The target is cell division protein ZapA from Prevotellaceae.

Target sequence (residues cited without a prefix): MAEENNKLHIKLHVYDTDISVNVLRDDEAYYRRAAKLITDTVNTYAAVFKGRKTDKELLYMALIDIALRFEKESGRNDTAPYSDILGKLTSEIEEALK

Starting antibody Fv (heavy chain H: and light chain L:, each numbered sequentially): VH: EVQLVESGGGLVQPKGSLKLSCAASGFTFSSHIMNWVRQAPGKGLEWVARIDSKSSNYATYYADSVKDRFTISRDDSQSMLYLQMNNLKTEDTAMYYCVRTFELKLALLNLEYFDYWGQGTLVTVSA VL: DIQMTQSTSSLSASLGDRVTISCRASQDVDYNVNWYQQKPDGTVKVLIYYADHLQSGVPSRFSGSGSGTDYSLTISNLEQEDIATYFCQQSYTVLATFGGGTKLEIK

A model of the two together, with the target as the first chain:
Amino acid sequence: MAEENNKLHIKLHVYDTDISVNVLRDDEAYYRRAAKLITDTVNTYAAVFKGRKTDKELLYMALIDIALRFEKESGRNDTAPYSDILGKLTSEIEEALK
Amino acid sequence: EVQLVESGGGLVQPKGSLKLSCAASGFTFSSHIMNWVRQAPGKGLEWVARIDSKSSNYATYYADSVKDRFTISRDDSQSMLYLQMNNLKTEDTAMYYCVRTFELKLALLNLEYFDYWGQGTLVTVSA
Amino acid sequence: DIQMTQSTSSLSASLGDRVTISCRASQDVDYNVNWYQQKPDGTVKVLIYYADHLQSGVPSRFSGSGSGTDYSLTISNLEQEDIATYFCQQSYTVLATFGGGTKLEIK
């Protein structure tokens, strides 16, 4: 019962689709920002192309756009030490939850 | 509001030099591509030079008609755009406009247009 | 360089008319065409960008169309304030080029 207080069932509106997910309270803002980022990116391409692209094409264009931002950020950051720290923290959290 | 105010025009002899200035206000100058566009009397518009924003390392581009004679530069701390014109010719006689580029730059699309224009400053190259 | 050709250098029309101004690029510019209005006092503003997008604050009687090498600006319901010279411009390359302009006069 106490564990359920940290979780939310939310509905994300992403472009033209609703997606239901269960999230930690501390993560809700990230999920809503991600949904907004996807929606804004799709709508930007849709507005420029004015019906000259299908919804599927627009979604892939937005996906490539966002994936490139992620790949450039990963390439700019040396994530090896950071990944080690996250692995250690994840293990400590899992142990505490036993 | 965006404002672009040119100055430094005037009468100059062939082979002379002149430096134009443009004072910009109402926007973050360092984040915008800037241009000079000219119009000879009774003629159409001719793009002259471009200088990119700080994020694109201030790359510069010139029309063939002015290459090696004109130098575009900017001072972001003063929000100033400049055009140094050397070895002037009579065909350089024109109204010179300071012009801002609007850019929408996405991973799969880049579009640009000249969204704000100054009033112009007149350069006359005459013996 | 990409050449932009406006074959009509001047045009006369009556108030309320529909006017179309043409622009041809020397190569495919993939909708990268912008349209500018220069008033008689010399002031210049953008009307249309990316072939068919209306700039904010520009009346809806202005519209753009075209693809490939052929583009046009249409003014419906012509008004006295539309007396101006209209220029197309390609933005496909960083080396911008303009058409020669089309001067619009009201009869």

Nothing here was measured: all structures and effects on binding are model predictions.

## Mutant 1

With H:L109V and L:D52N in place, the target is predicted to be engaged better than by the starting design. In CDR-H3, H:L109 touches only V48, whereas the shorter, branched valine fits against Y45, V48 and F49, a hydrophobic helical patch. In CDR-L2, L:N52 gives up the aspartate's salt bridge to R52 but keeps the backbone hydrogen bond with K50, and L:Y50 gains packing and a backbone hydrogen bond with R52. Either mutation could be responsible, and both carry forward into the incumbent, the best design so far.

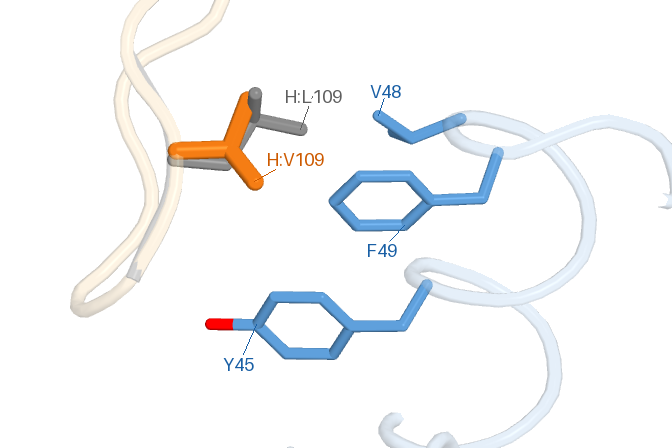
H:L109V beside Y45, V48 and F49, with the old side chain gray, the new one orange and target residues blue. These views use one predicted model apiece and draw its polar contacts as dashes; the description keeps to bonds found in a majority of the models.

## Mutant 2

Per the model, L:Y31F with L:A51Y probably does not alter affinity. Phenylalanine in CDR-L1 lies against R52 as tyrosine does, and L:Y51 adds packing and a hydrogen bond to that arginine, which alanine only grazes. However, L:Y50 loses R52 and H:V109 loses F49, perhaps offsetting this and small gains along CDR-H3. The incumbent stays.

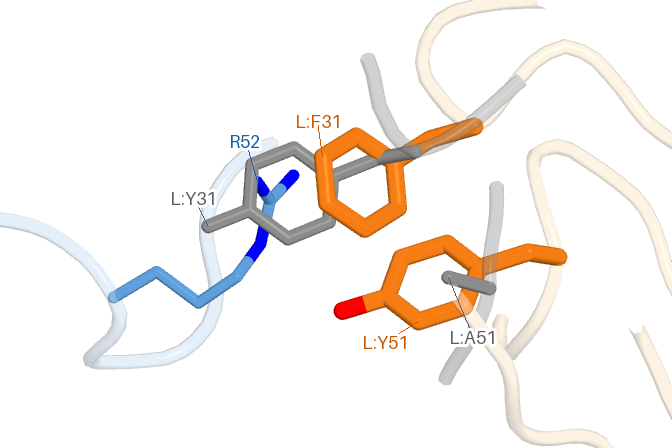
L:Y31F and L:A51Y with R52.

## Mutant 3

Versus the incumbent, L:Y31R with L:N52L is predicted to bind far worse. L:R31 loses the tyrosine's contact with R52, plausibly through repulsion between like charges. L:L52 touches R52 but lacks the backbone hydrogen bond with K50, and L:Y50 also disengages from R52. Neither mutation is kept.

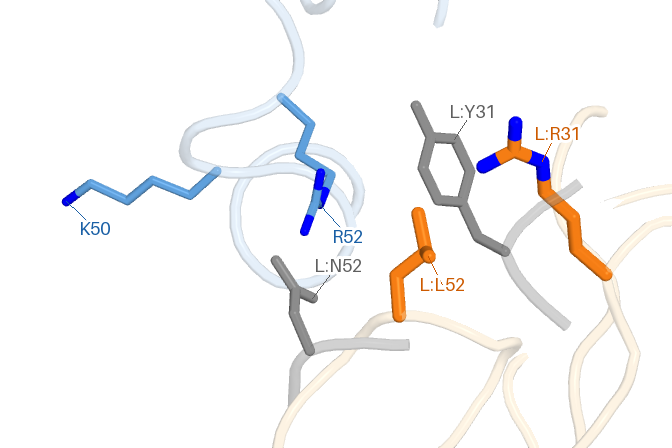
L:N52L and L:Y31R with K50 and R52.

## Mutant 4

With H:L111T and L:Y50K, predicted binding comes out weaker than for the incumbent, which is retained. H:111 only skims V48 as either residue. The lysine forfeits the tyrosine's packing on V48 and R52 and its backbone hydrogen bond, and brings positive charge toward a basic loop, making it the likelier cause.

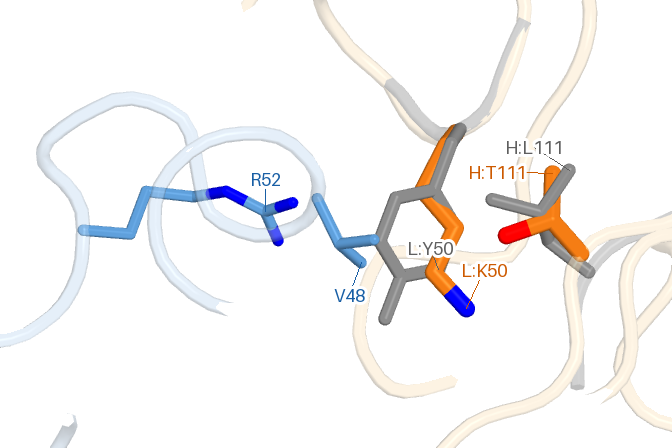
L:Y50K and H:L111T with V48 and R52, the old binder superposed on the new pose.

## Mutant 5

With H:A107G and L:N52D in place, the binder is predicted to underperform the incumbent. Glycine keeps the backbone hydrogen bond with Y45 and adds one with D65, but loses the methyl group that rests on D65 and may loosen the loop. L:D52 restores the salt bridge to R52, which is not enough to carry the pair. Both are discarded.

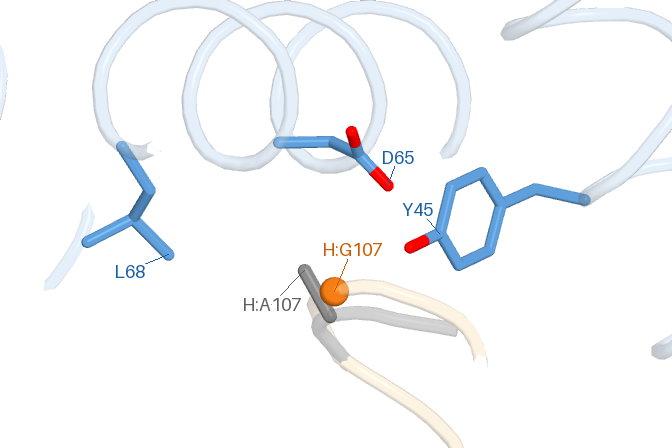
H:A107G with Y45, D65 and L68.

## Mutant 6

With H:L106R and H:A107S in place, the target is predicted to be engaged worse than by the incumbent. Arginine preserves the leucine's contacts with T44 and Y45 but places its charge near R69, a probable penalty. Serine retains the alanine's contacts and adds a backbone hydrogen bond with D65, while L:Y50 loses R52. The incumbent stands.

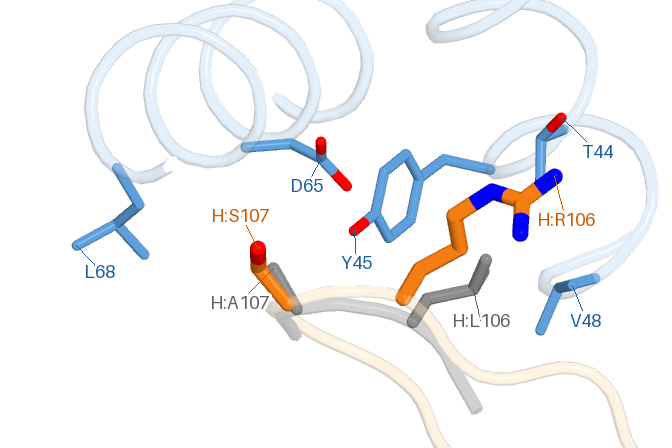
H:L106R and H:A107S with T44, Y45, V48, D65 and L68.

## Mutant 7

Per the model, H:L108F with L:H53W probably lowers affinity sharply, and the pair is dropped. In the incumbent, H:L108 nestles among Y45, M61 and I64, while L:H53 hydrogen-bonds to the backbone of A47 and V48 and lies against V48 and K50. The mutant cannot be placed reliably on the target, so contacts do not reveal which larger ring is responsible.

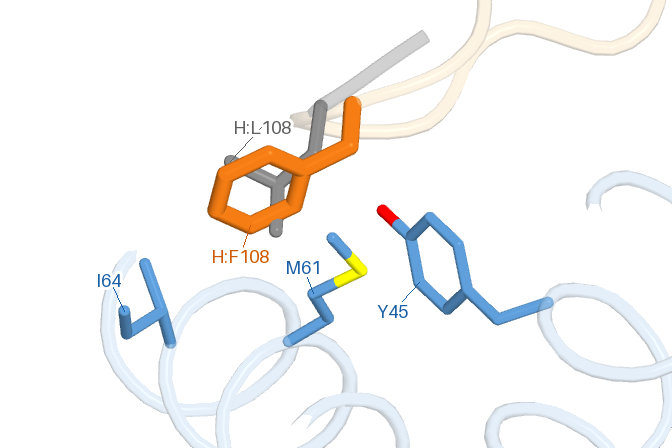
H:L108F with Y45, M61 and I64.

## Mutant 8

Versus the incumbent, H:A107S with L:Y31N is predicted to bind worse. Serine reproduces the alanine's contacts with Y45 and D65, and L:N31 adds a hydrogen bond to R52. Packing of H:V109 on F49 and of L:Y50 on R52 disappears, which may outweigh the new polar contact. Neither mutation is adopted.

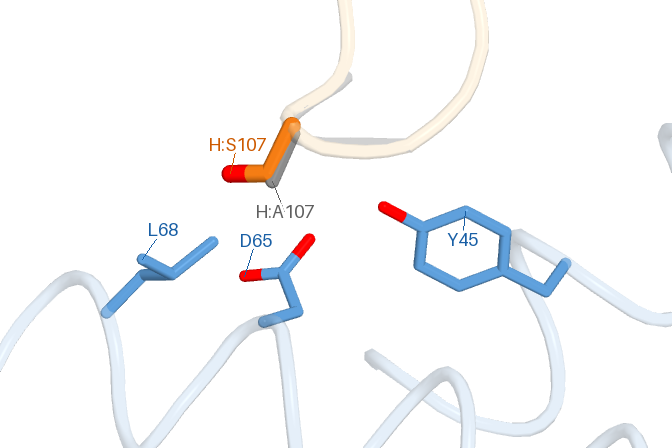
H:A107S with Y45, D65 and L68.

## Mutant 9

With H:L106Y and H:A107I, predicted binding comes out much weaker than for the incumbent, which remains. Both mutations add bulk where leucine meets T44 and Y45 and alanine sits against D65. Crowding is a plausible explanation, but the model finds no dependable binding geometry to confirm it.

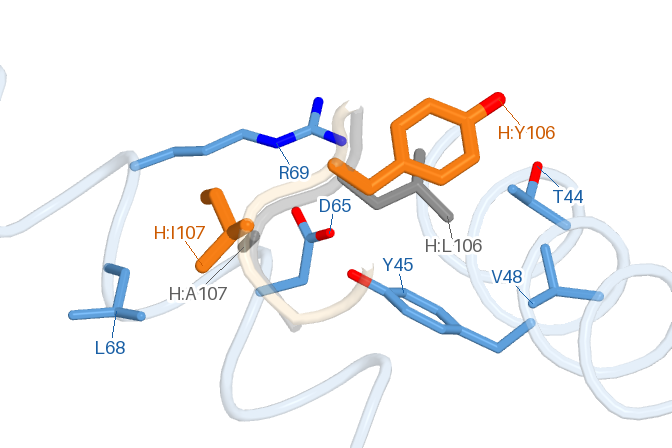
H:L106Y and H:A107I with T44, Y45, D65 and neighboring residues.

## Mutant 10

With H:L106W and L:N52D in place, the binder is predicted to fall far short of the incumbent. No trustworthy arrangement of the complex emerges, and the pair is set aside. Since L:D52 is compatible with a defined interface in the starting design and mutant 5, suspicion falls on tryptophan, which may not fit the leucine's place against T44 and Y45.

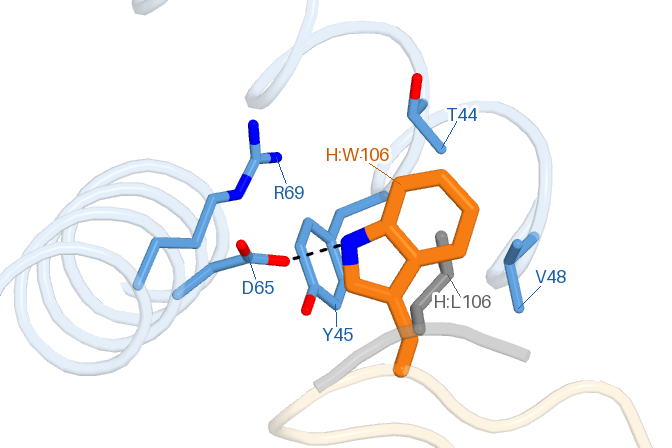
H:L106W with T44, Y45, V48, D65 and R69.

## Mutant 11

With H:L108W and L:A96V in place, the target is predicted to be engaged better than by the incumbent. Tryptophan keeps the leucine's packing on Y45, M61 and I64 and its backbone hydrogen bond with Y45. It also hydrogen-bonds to the M61 backbone, as an indole NH can and leucine or phenylalanine side chains cannot. The gain comes despite H:L106 losing T44 and L:Y50 losing R52. L:96, in CDR-L3, makes no lasting contact either way, so tryptophan is the likelier contributor, though it is not tested alone. Both mutations carry forward.

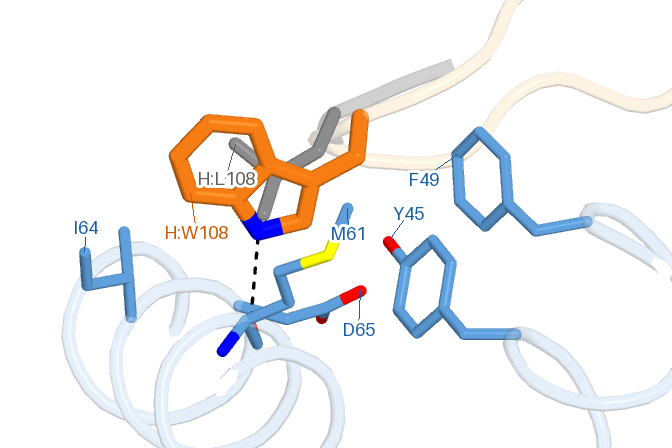
H:L108W with Y45, F49, M61, I64 and D65.

## Mutant 12

Per the model, H:A107H with L:Y31E probably lowers affinity greatly. Histidine keeps the alanine's contacts and reaches L68, glutamate adds a salt bridge to R52, and L:Y50 and L:N52 also gain bonds with R52. These richer contacts do not explain the outcome, although the cost of burying a bulky polar ring at H:107 may contribute. The incumbent is unchanged.

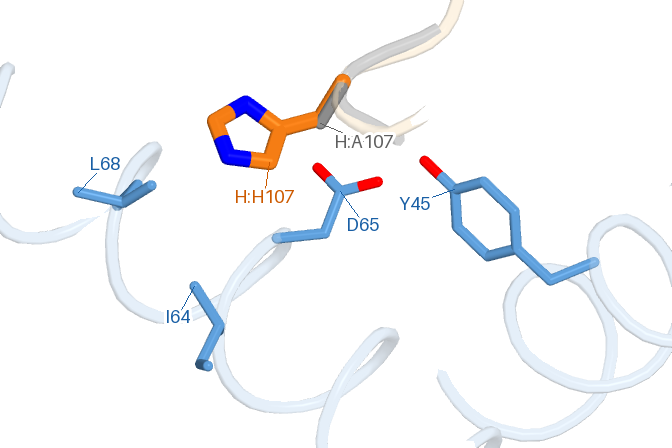
H:A107H with Y45, I64, D65 and L68, the old binder superposed on the new pose.

## Mutant 13

Versus the incumbent, H:L106W with H:W108L is predicted to bind far worse, and is not kept. The reversion removes the indole that bonds to M61, and the model cannot settle on a placement. Because H:L108 supports a defined interface in earlier designs, this again suggests that tryptophan is poorly tolerated at H:106, beside Y45.

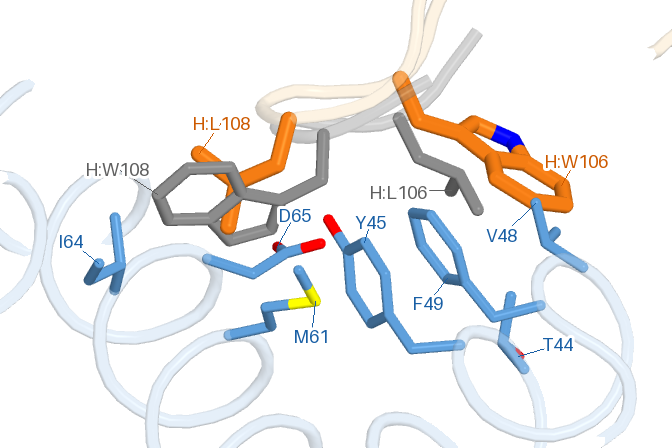
H:W108L and H:L106W with T44, Y45, M61, I64 and neighboring residues.

## Mutant 14

With H:L104F and L:N52L, predicted binding comes out weaker than for the incumbent. Phenylalanine reaches T44, where leucine only brushes V48. As in mutant 3, however, L:L52 lacks the backbone hydrogen bond with K50, and here L:H53 also loses its bond to A47. Leucine may seat CDR-L2 less well against this polar loop. Both mutations are dropped.

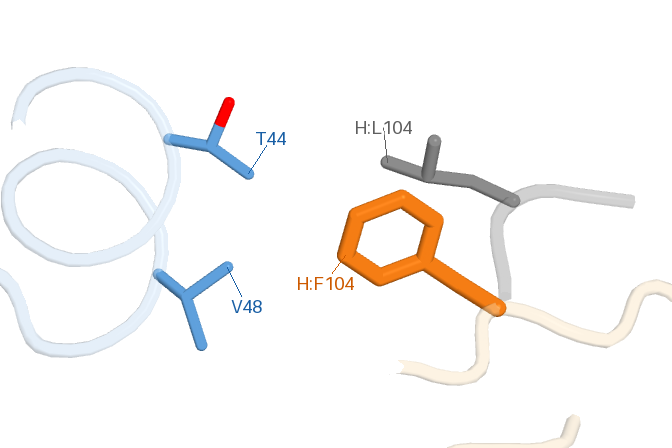
H:L104F with T44 and V48.

## Mutant 15

With H:L104Q and L:Y50W in place, the binder is predicted to underperform the incumbent, which is retained. Glutamine is as peripheral as leucine, just reaching T44, and tryptophan covers V48 as tyrosine does. H:L106 regains T44 and L:Y31 hydrogen-bonds to R52, but H:V109 loses V48, possibly displaced by the larger ring.

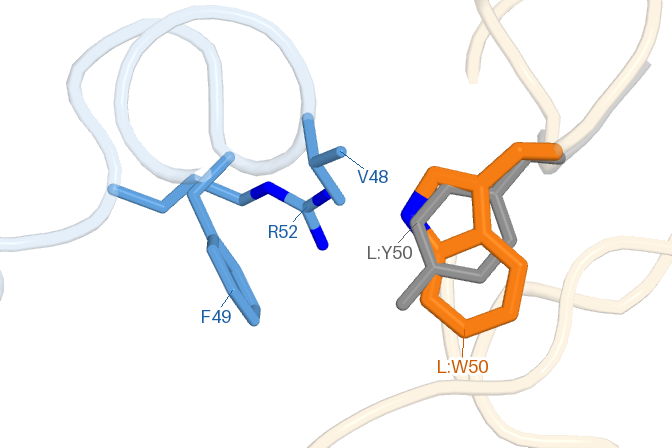
L:Y50W with V48, F49 and R52.

## Mutant 16

With H:F102N and L:N32Y in place, the target is predicted to be engaged better than by the incumbent. Neither position, in CDR-H3 and CDR-L1 respectively, touches the target consistently before or after, so contacts offer no explanation. An indirect effect on loop shape is possible. Both mutations are kept.

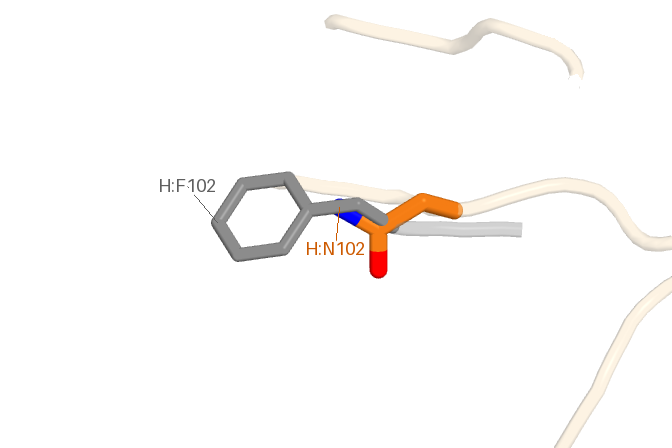
H:F102N, with no target residue near enough to be drawn.

## What the predictions favor

Mutant 16 is the best design overall, combining H:F102N, H:L108W, H:L109V, L:N32Y, L:D52N and L:A96V. It is predicted to bind far better than the starting design, with a confidently modelled interface.

Final sequence: VH: EVQLVESGGGLVQPKGSLKLSCAASGFTFSSHIMNWVRQAPGKGLEWVARIDSKSSNYATYYADSVKDRFTISRDDSQSMLYLQMNNLKTEDTAMYYCVRTNELKLAWVNLEYFDYWGQGTLVTVSA VL: DIQMTQSTSSLSASLGDRVTISCRASQDVDYYVNWYQQKPDGTVKVLIYYANHLQSGVPSRFSGSGSGTDYSLTISNLEQEDIATYFCQQSYTVLVTFGGGTKLEIK

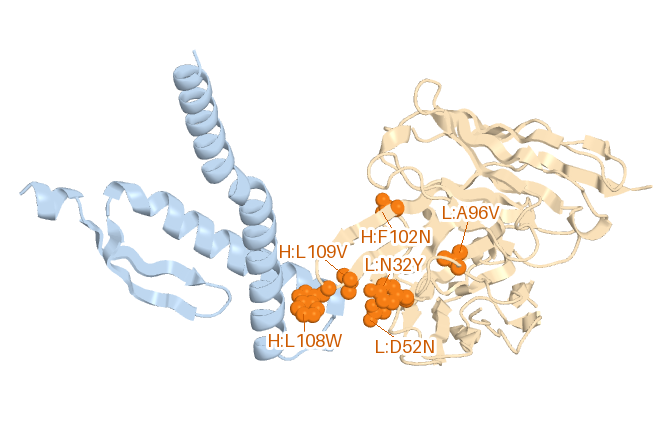
The final complex, with the target pale blue, the binder pale orange and side chains that differ from the start as orange spheres.

The predictions favor a hydrophobic CDR-H3 fitted to the target's helices: leucine at H:106 against T44 and Y45, alanine at H:107 against D65 with its backbone bonded to Y45, tryptophan at H:108 among Y45, M61 and I64, and valine at H:109 on V48 and F49. At the adjoining K50 and R52 loop, they favor neutral aromatic or polar side chains: an aromatic ring at L:31 against R52, tyrosine at L:50 spanning V48 and R52, asparagine at L:52 with its backbone hydrogen bond to K50, and histidine at L:53 bonded to the V48 backbone.

Because mutations come in pairs, individual assignments remain inferences. The predictions argue against large rings at H:106, replacing the alanine at H:107, leucine at L:52, and positive charge near R52 or R69. Adding a salt bridge to R52 accompanies no predicted improvement, so close nonpolar fit and backbone hydrogen bonds appear to be the better priorities.